Interviewer: How does a small protein grip an exposed strand edge, whose backbone needs hydrogen-bond partners, when the surface beside it mixes greasy side chains with charged loops? The target is a DUF2251 domain-containing protein from Sphingomonas, and the binder is an 81-residue minibinder.

Target: MPHHFAVIDIYESAIQSKGQFGVVFKRDDESAYFYLLDMHKPAGNAIIAALDVGPAISVRSDAPVRVRWSEVSSVAGLFVGDVLTAIFETHSDEPKGRFVMHEDFRLF

Starting binder: MLSERSREAARRFLELRAELLREVYNRLLALPDPDDEEAIERVAREAEEEIDRRMRAAGFRVRVSRLTIARGNLPYPLRRR

Structure prediction before any mutation:
Amino acid sequence: MPHHFAVIDIYESAIQSKGQFGVVFKRDDESAYFYLLDMHKPAGNAIIAALDVGPAISVRSDAPVRVRWSEVSSVAGLFVGDVLTAIFETHSDEPKGRFVMHEDFRLF
Amino acid sequence: MLSERSREAARRFLELRAELLREVYNRLLALPDPDDEEAIERVAREAEEEIDRRMRAAGFRVRVSRLTIARGNLPYPLRRR
Repeated sequence: MPHHFAVIDIYESAIQSKGQFGVVFKRDDESAYFYLLDMHKPAGNAIIAALDVGPAISVRSDAPVRVRWSEVSSVAGLFVGDVLTAIFETHSDEPKGRFVMHEDFRLF
Repeated sequence: MLSERSREAARRFLELRAELLREVYNRLLALPDPDDEEAIERVAREAEEEIDRRMRAAGFRVRVSRLTIARGNLPYPLRRR
């Protein structure tokens, strides 16, 4: 029988004190997800994008996970062991999550 | 394979988390000085404690939880080496 309540291993959040957006990282024993939230929307509709980061986190270690907003651009980053791993870009009307490419480190 | 109960639990988690984060966001908007680092840190610290308590009261088991507030356009630590 499956368990009735969710077991959450780690979650990290970052919001902008002067911006519109927040991010949440959640890892449990089944999945790892990086979410973008619109803080101007009601809680039921606040998640506007999600990225399955299980492939990048499946190398299980005790490496710390952090989420942060860029100081120079409208980009949030997921860091695993201080290595930038995934981002959300919020410049467009349809923000997307994606895994980092070589040039993305400059956005932080 | 995720069951319907697992999907429902994930939805409940995300909705509650979004609600709690919106409460923190509104407290930050109410600060007299949006650049007051000490006040922002106090809001963040109190929020971490409140969020942890409310998530557990809702039946979620959480091992590690952290909230970070970006201040203006300069999240910490800075990008420079």

Designer: The binder lays its strands along that edge and its first helix across the neighboring surface. All structures and binding outcomes here are computed, not measured.

Interviewer: The first step is L2R. What does that leucine touch?

Designer: It sits at the start of helix 1, against target E30. The mutation is predicted to strengthen binding, so it enters the working design. R2 hydrogen-bonds to target S31, and a positive side chain probably suits this acidic loop better than leucine does.

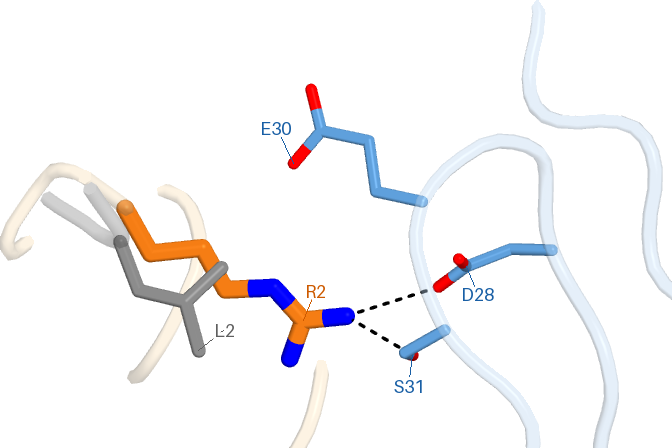
L2R near target D28, E30 and S31, with the old side chain gray, the new one orange and target residues blue. Dashes in these pictures mark polar contacts in a single prediction; the discussion ignores those that don't recur across predictions.

Interviewer: And A10Q/R61W?

Designer: A10, in helix 1, has no lasting contact, while R61, in strand 1, grazes target A6, V7 and I8. Computed binding goes up, and both mutations stay. Q10 hydrogen-bonds to target K26 and D28. W61 rests on target V7, with a backbone bond to I8. Either could explain the gain.

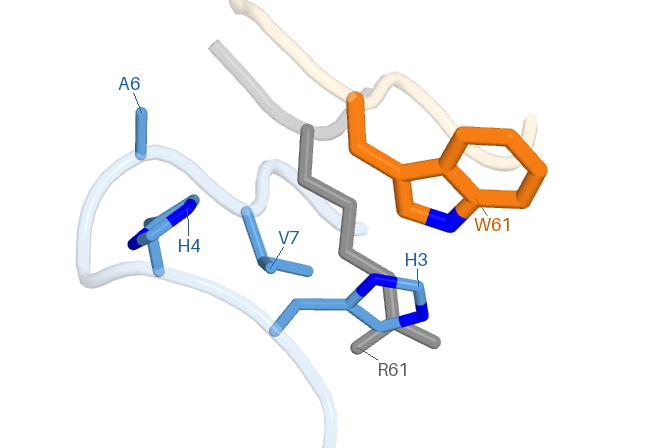
R61W with target H3, H4, A6 and V7.

Interviewer: What about F60Q/L67E?

Designer: Loop residue F60 leans on target A6, and L67, in strand 2, on target S13. The pair is predicted to impair binding severely and is dropped. No reliable bound arrangement emerges. Making these hydrophobic residues polar may undermine the interface or the binder's own fold.

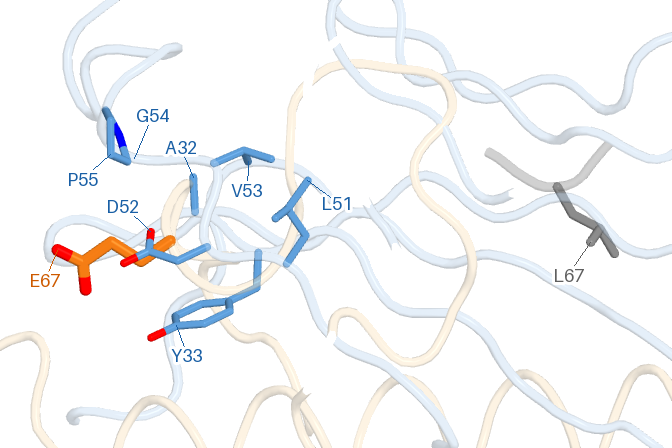
L67E laid onto the earlier design's pose, with target Y33, L51, D52 and V53.

Interviewer: Next comes L21M/S65G.

Designer: L21, in helix 1, meets target S13, and loop residue S65 brushes target Y11. This variant underperforms in silico and is set aside. M21 spreads across target S13, I15, V24, L37 and M39, while G65 still only brushes Y11. However, binder L28 loses target I15 and binder T68 loses target A14, so methionine's reach may come at its neighbors' expense.

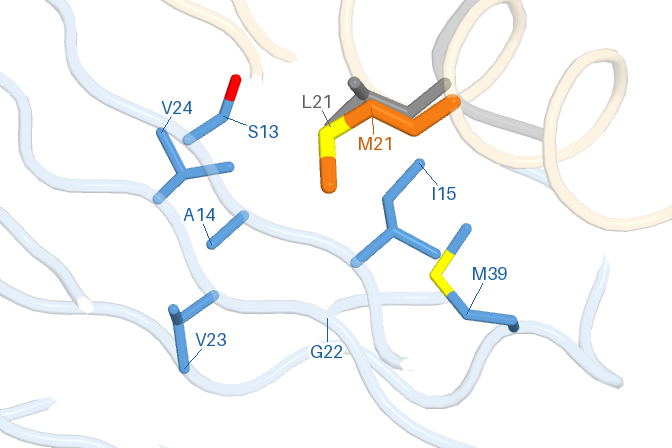
L21M with target S13, I15, V24 and M39.

Interviewer: How does F13V/R17Q fare?

Designer: Both are in helix 1. F13 covers target I8, Y11 and K26, and R17 lies against Y11 and hydrogen-bonds to it. Computed binding goes down, so neither is kept. V13 reaches only target I8, while Q17 touches Y11 and V24 without the hydrogen bond. Losing the broad aromatic ring is a plausible cause, though the mutations aren't separated.

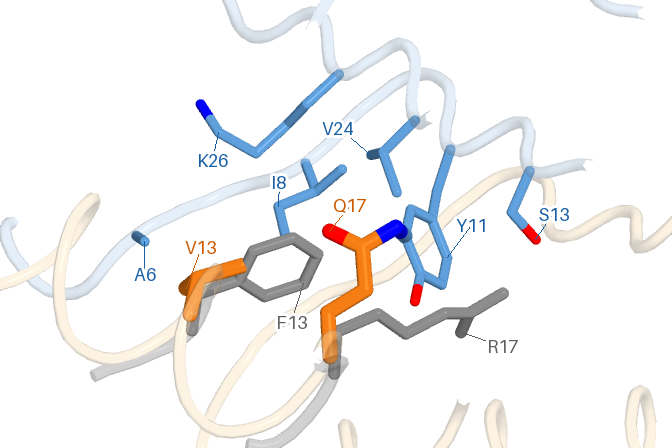
F13V/R17Q with target I8, Y11, V24 and K26.

Interviewer: Further along that helix, what does R22T/Y25I do?

Designer: R22 skims the target loop from M39 to P42. Y25 nestles against target G19, M39 and H40, hydrogen-bonding to H40 and the G19 backbone. The pair is predicted to weaken binding sharply and is discarded. T22 just grazes target M39, and I25 touches I15 and M39 but cannot make tyrosine's hydrogen bonds. The site may need longer side chains with polar tips.

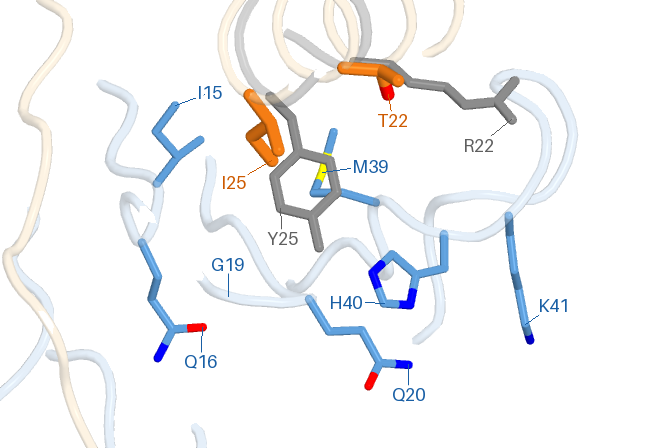
R22T/Y25I with target I15, G19, M39 and H40.

Interviewer: Suppose W61R restores the original arginine?

Designer: W61 has its contact with target V7 and its backbone bond to I8. The reversal underperforms in silico, so tryptophan stays. R61 keeps the backbone bond but loses V7, and binder R2 and R66 lose salt bridges elsewhere. This single mutation shows that tryptophan contributes to the prediction, probably by covering the hydrophobic valine.

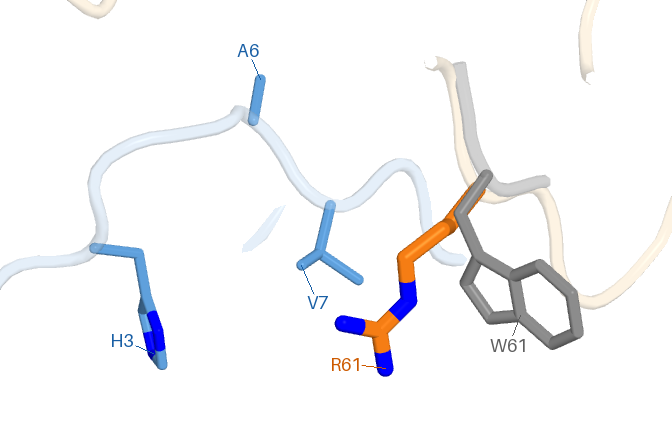
W61R with target H3, A6 and V7.

Interviewer: What happens with R63P/A70L?

Designer: R63, in strand 1, has a backbone bond to target I8 and a salt bridge to D9. A70, in strand 2, pairs with the backbone of target I15 and S17 and touches W69. Computed binding goes down steeply, and the pair is rejected. The binder finds no dependable placement. Proline lacks the backbone NH used in strand pairing, and leucine may crowd target W69, so either could be responsible.

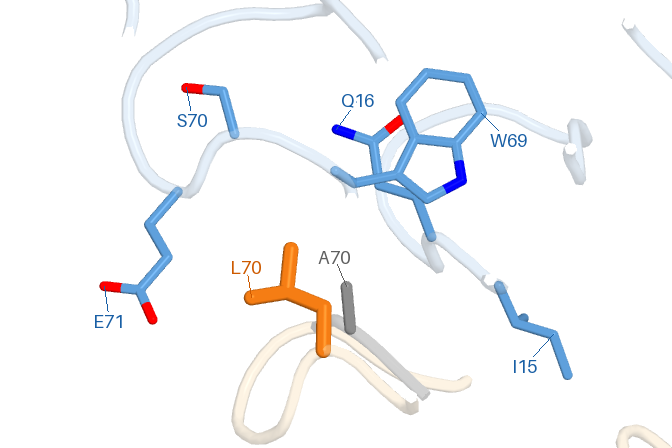
A70L with target I15, Q16, W69 and E71.

Interviewer: And Y25D/G72F?

Designer: Y25 bridges target G19 and H40, while loop residue G72 lightly touches target Q16 through K18. The variant underperforms badly in silico and isn't retained. The binder docks differently, with D25 against target K26 and hydrogen-bonded to Y35, and F72 skimming Y11, V24 and I47. Those contacts probably reflect loss of the original fit.

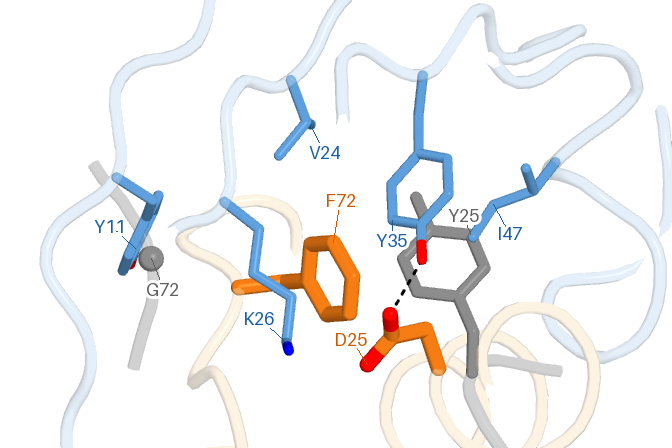
Y25D/G72F, the old binder laid onto the new pose, with target Y11, K26 and Y35.

Interviewer: Now take R22E/Y25K.

Designer: Again, R22 skims the target's M39 loop and Y25 bonds to target G19 and H40. This combination is predicted to impair binding greatly, leaving the working design unchanged. K25 keeps the G19 bond but loses M39 and H40, and E22 only grazes M39. Glutamate may be a poor partner for that loop's backbone carbonyls.

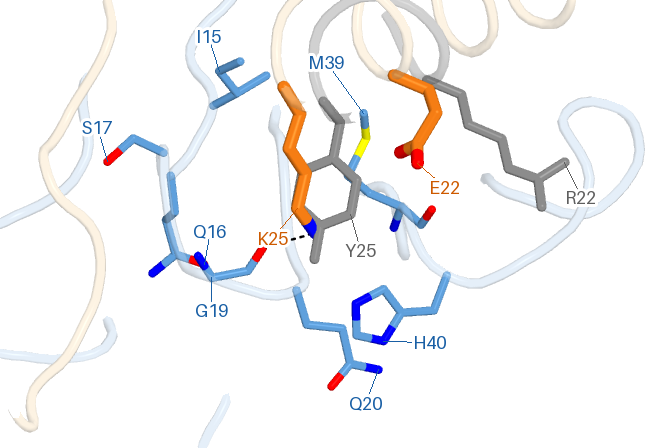
R22E/Y25K with target G19, Q20, M39 and H40.

Interviewer: What does Y25K do alone?

Designer: It replaces the same tyrosine between target G19, M39 and H40. Computed binding goes down, though less steeply, and the variant is set aside. K25 bonds to the backbone of target Q16 and G19, and binder R22 to that of target K41, apparently without making up for the ring. The comparison suggests R22E adds its own harm in the previous step.

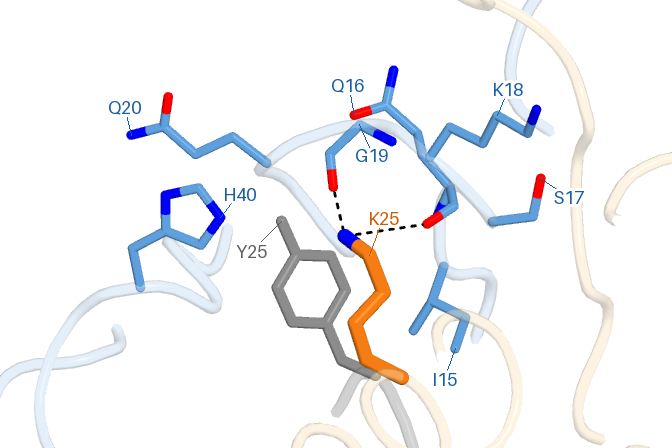
Y25K with target Q16, G19 and H40.

Interviewer: How about G59F/R71W?

Designer: Both are in loops. G59 brushes target A6, and R71's backbone hydrogen-bonds to target S17. The pair is predicted to weaken binding substantially and is dropped. F59 finds no stable partner, and W71 touches S17 without the bond. Binder F60 also loses target A6, and W61 its bond to target I8, suggesting that the added bulk disturbs the strand pairing.

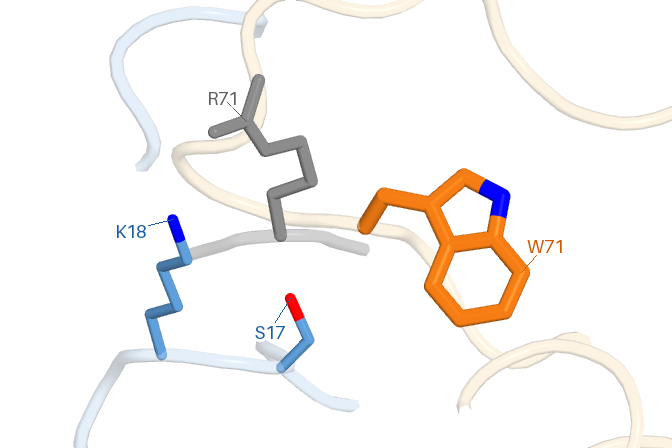
R71W with target S17 and K18.

Interviewer: Then R17A/Y25K?

Designer: R17 rests on target Y11 and hydrogen-bonds to it, and Y25 links target G19 and H40. This pair outperforms the working design in silico and replaces it. A17 still touches Y11, which binder I51 now reaches too. K25 bonds to target G19 and H40, and binder R22 to the target K41 backbone. Since Y25K alone underperforms, R17A makes the difference in this background, perhaps by letting the helices settle around Y11.

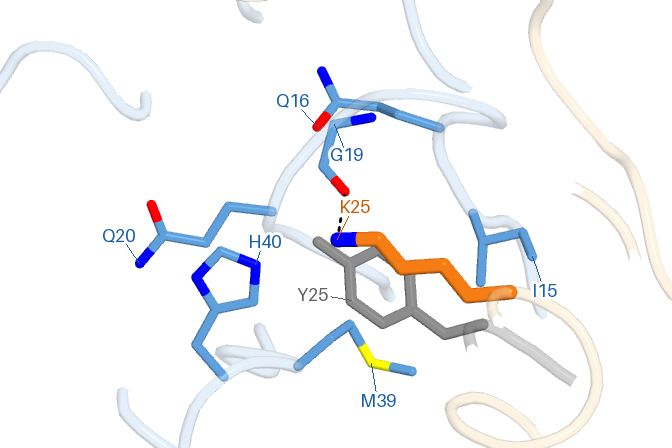
Y25K with target G19, Q20, M39 and H40.

Interviewer: What about R2K?

Designer: R2 now forms a salt bridge with target E30. Computed binding is essentially unchanged, and arginine stays. K2 only grazes E30, so that particular bridge seems dispensable. Positive charge nearby may be enough.

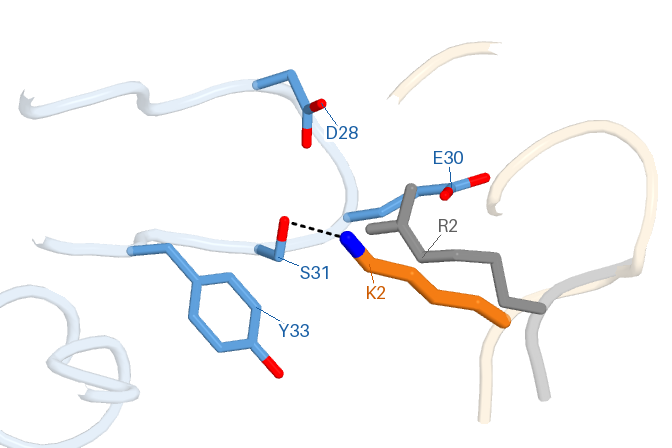
R2K with target D28, E30 and S31.

Interviewer: And R2E/A18K?

Designer: R2 has that bridge to target E30, and A18, in helix 1, sits against target A43. Computed binding goes down markedly, so both mutations are discarded. E2 has no persistent contact. K18 reaches target L37, A43 and A46 and bonds to the A43 backbone, but binder E15 loses target A43 and G44. Repulsion at the acidic loop, crowding by lysine, or both could be the cause.

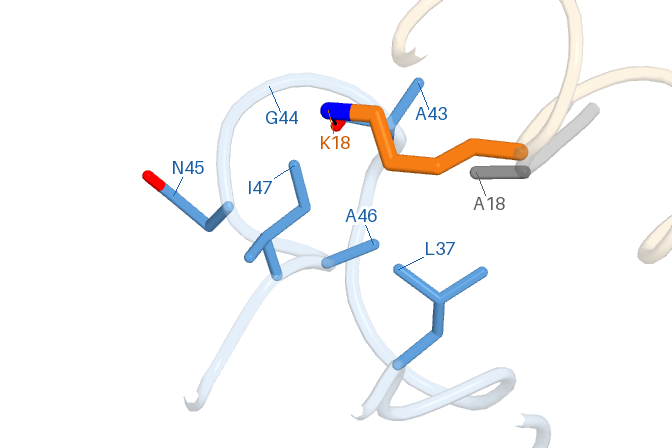
A18K with target L37, A43, G44 and A46.

Interviewer: What does S6K/S65G do?

Designer: S6, in helix 1, brushes target E30, and loop residue S65 lies against target Y11. The pair is predicted to improve binding and joins the working design. K6 forms salt bridges with target D28 and D29, while G65 makes a backbone bond with Y11, and binder R63 gains one with target D9. Charge pairing and a more flexible backbone could both help. S65G also appears in an underperforming pair, so its own value is uncertain.

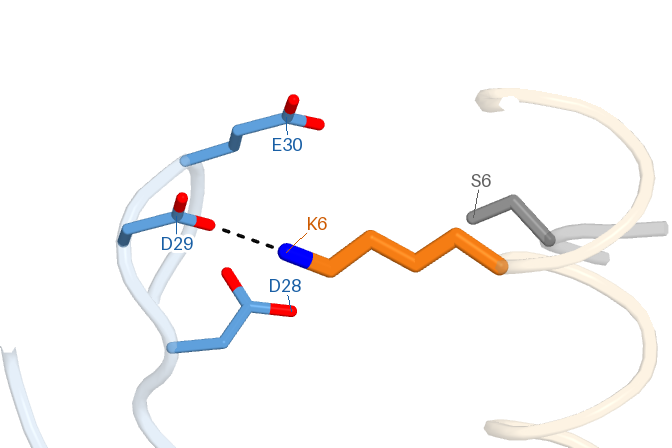
S6K with target D28, D29 and E30.

Interviewer: Which design comes out best overall?

Designer: This one, carrying L2R/S6K/A10Q/R17A/Y25K/R61W/S65G. It far outperforms the starting binder in silico, with a confidently predicted interface.

Final binder: MRSERKREAQRRFLELAAELLREVKNRLLALPDPDDEEAIERVAREAEEEIDRRMRAAGFWVRVGRLTIARGNLPYPLRRR

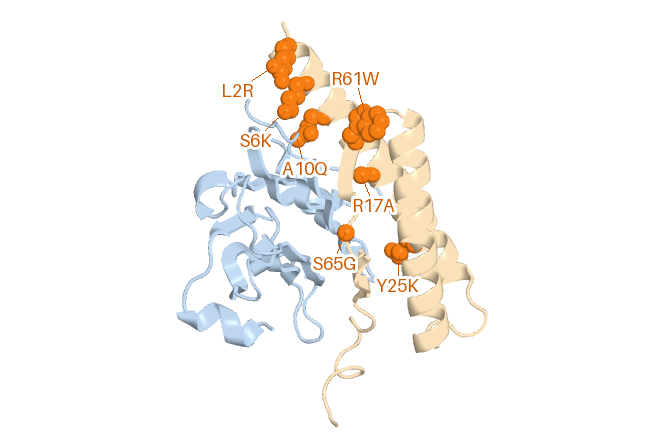
The whole final complex, with the target pale blue, the binder pale orange and side chains that differ from the start as orange spheres.

Interviewer: So what does this target want from a binder?

Designer: The predictions favor continuous backbone pairing along target D9 to S17, carried by binder positions 63, 65, 68 and 70. Around that pairing, they favor keeping hydrophobic F60 and L67 and a small A70. Tryptophan is preferred to arginine at 61, although its contact with target V7 doesn't persist in the final model.

On helix 1, they favor positive charge toward target D28 to E30, with K6 making the final salt bridges, and a polar Q10 for target K26 and Y35. Binder F13 and a small A17 sit over target Y11, while L21 and V24 cover target I15. Long hydrogen-bond donors at 22 and 25 reach the backbone of target M39, K41 and G19, with lysine at 25 favored only alongside A17.

The changes to avoid, mostly judged from paired mutations, are acidic residues at binder positions 2, 22, 25 and 67, proline in the pairing strand, and added bulk at 18, 59 and 70 to 72. Extra contacts alone don't ensure better predicted binding, especially when neighboring residues lose theirs.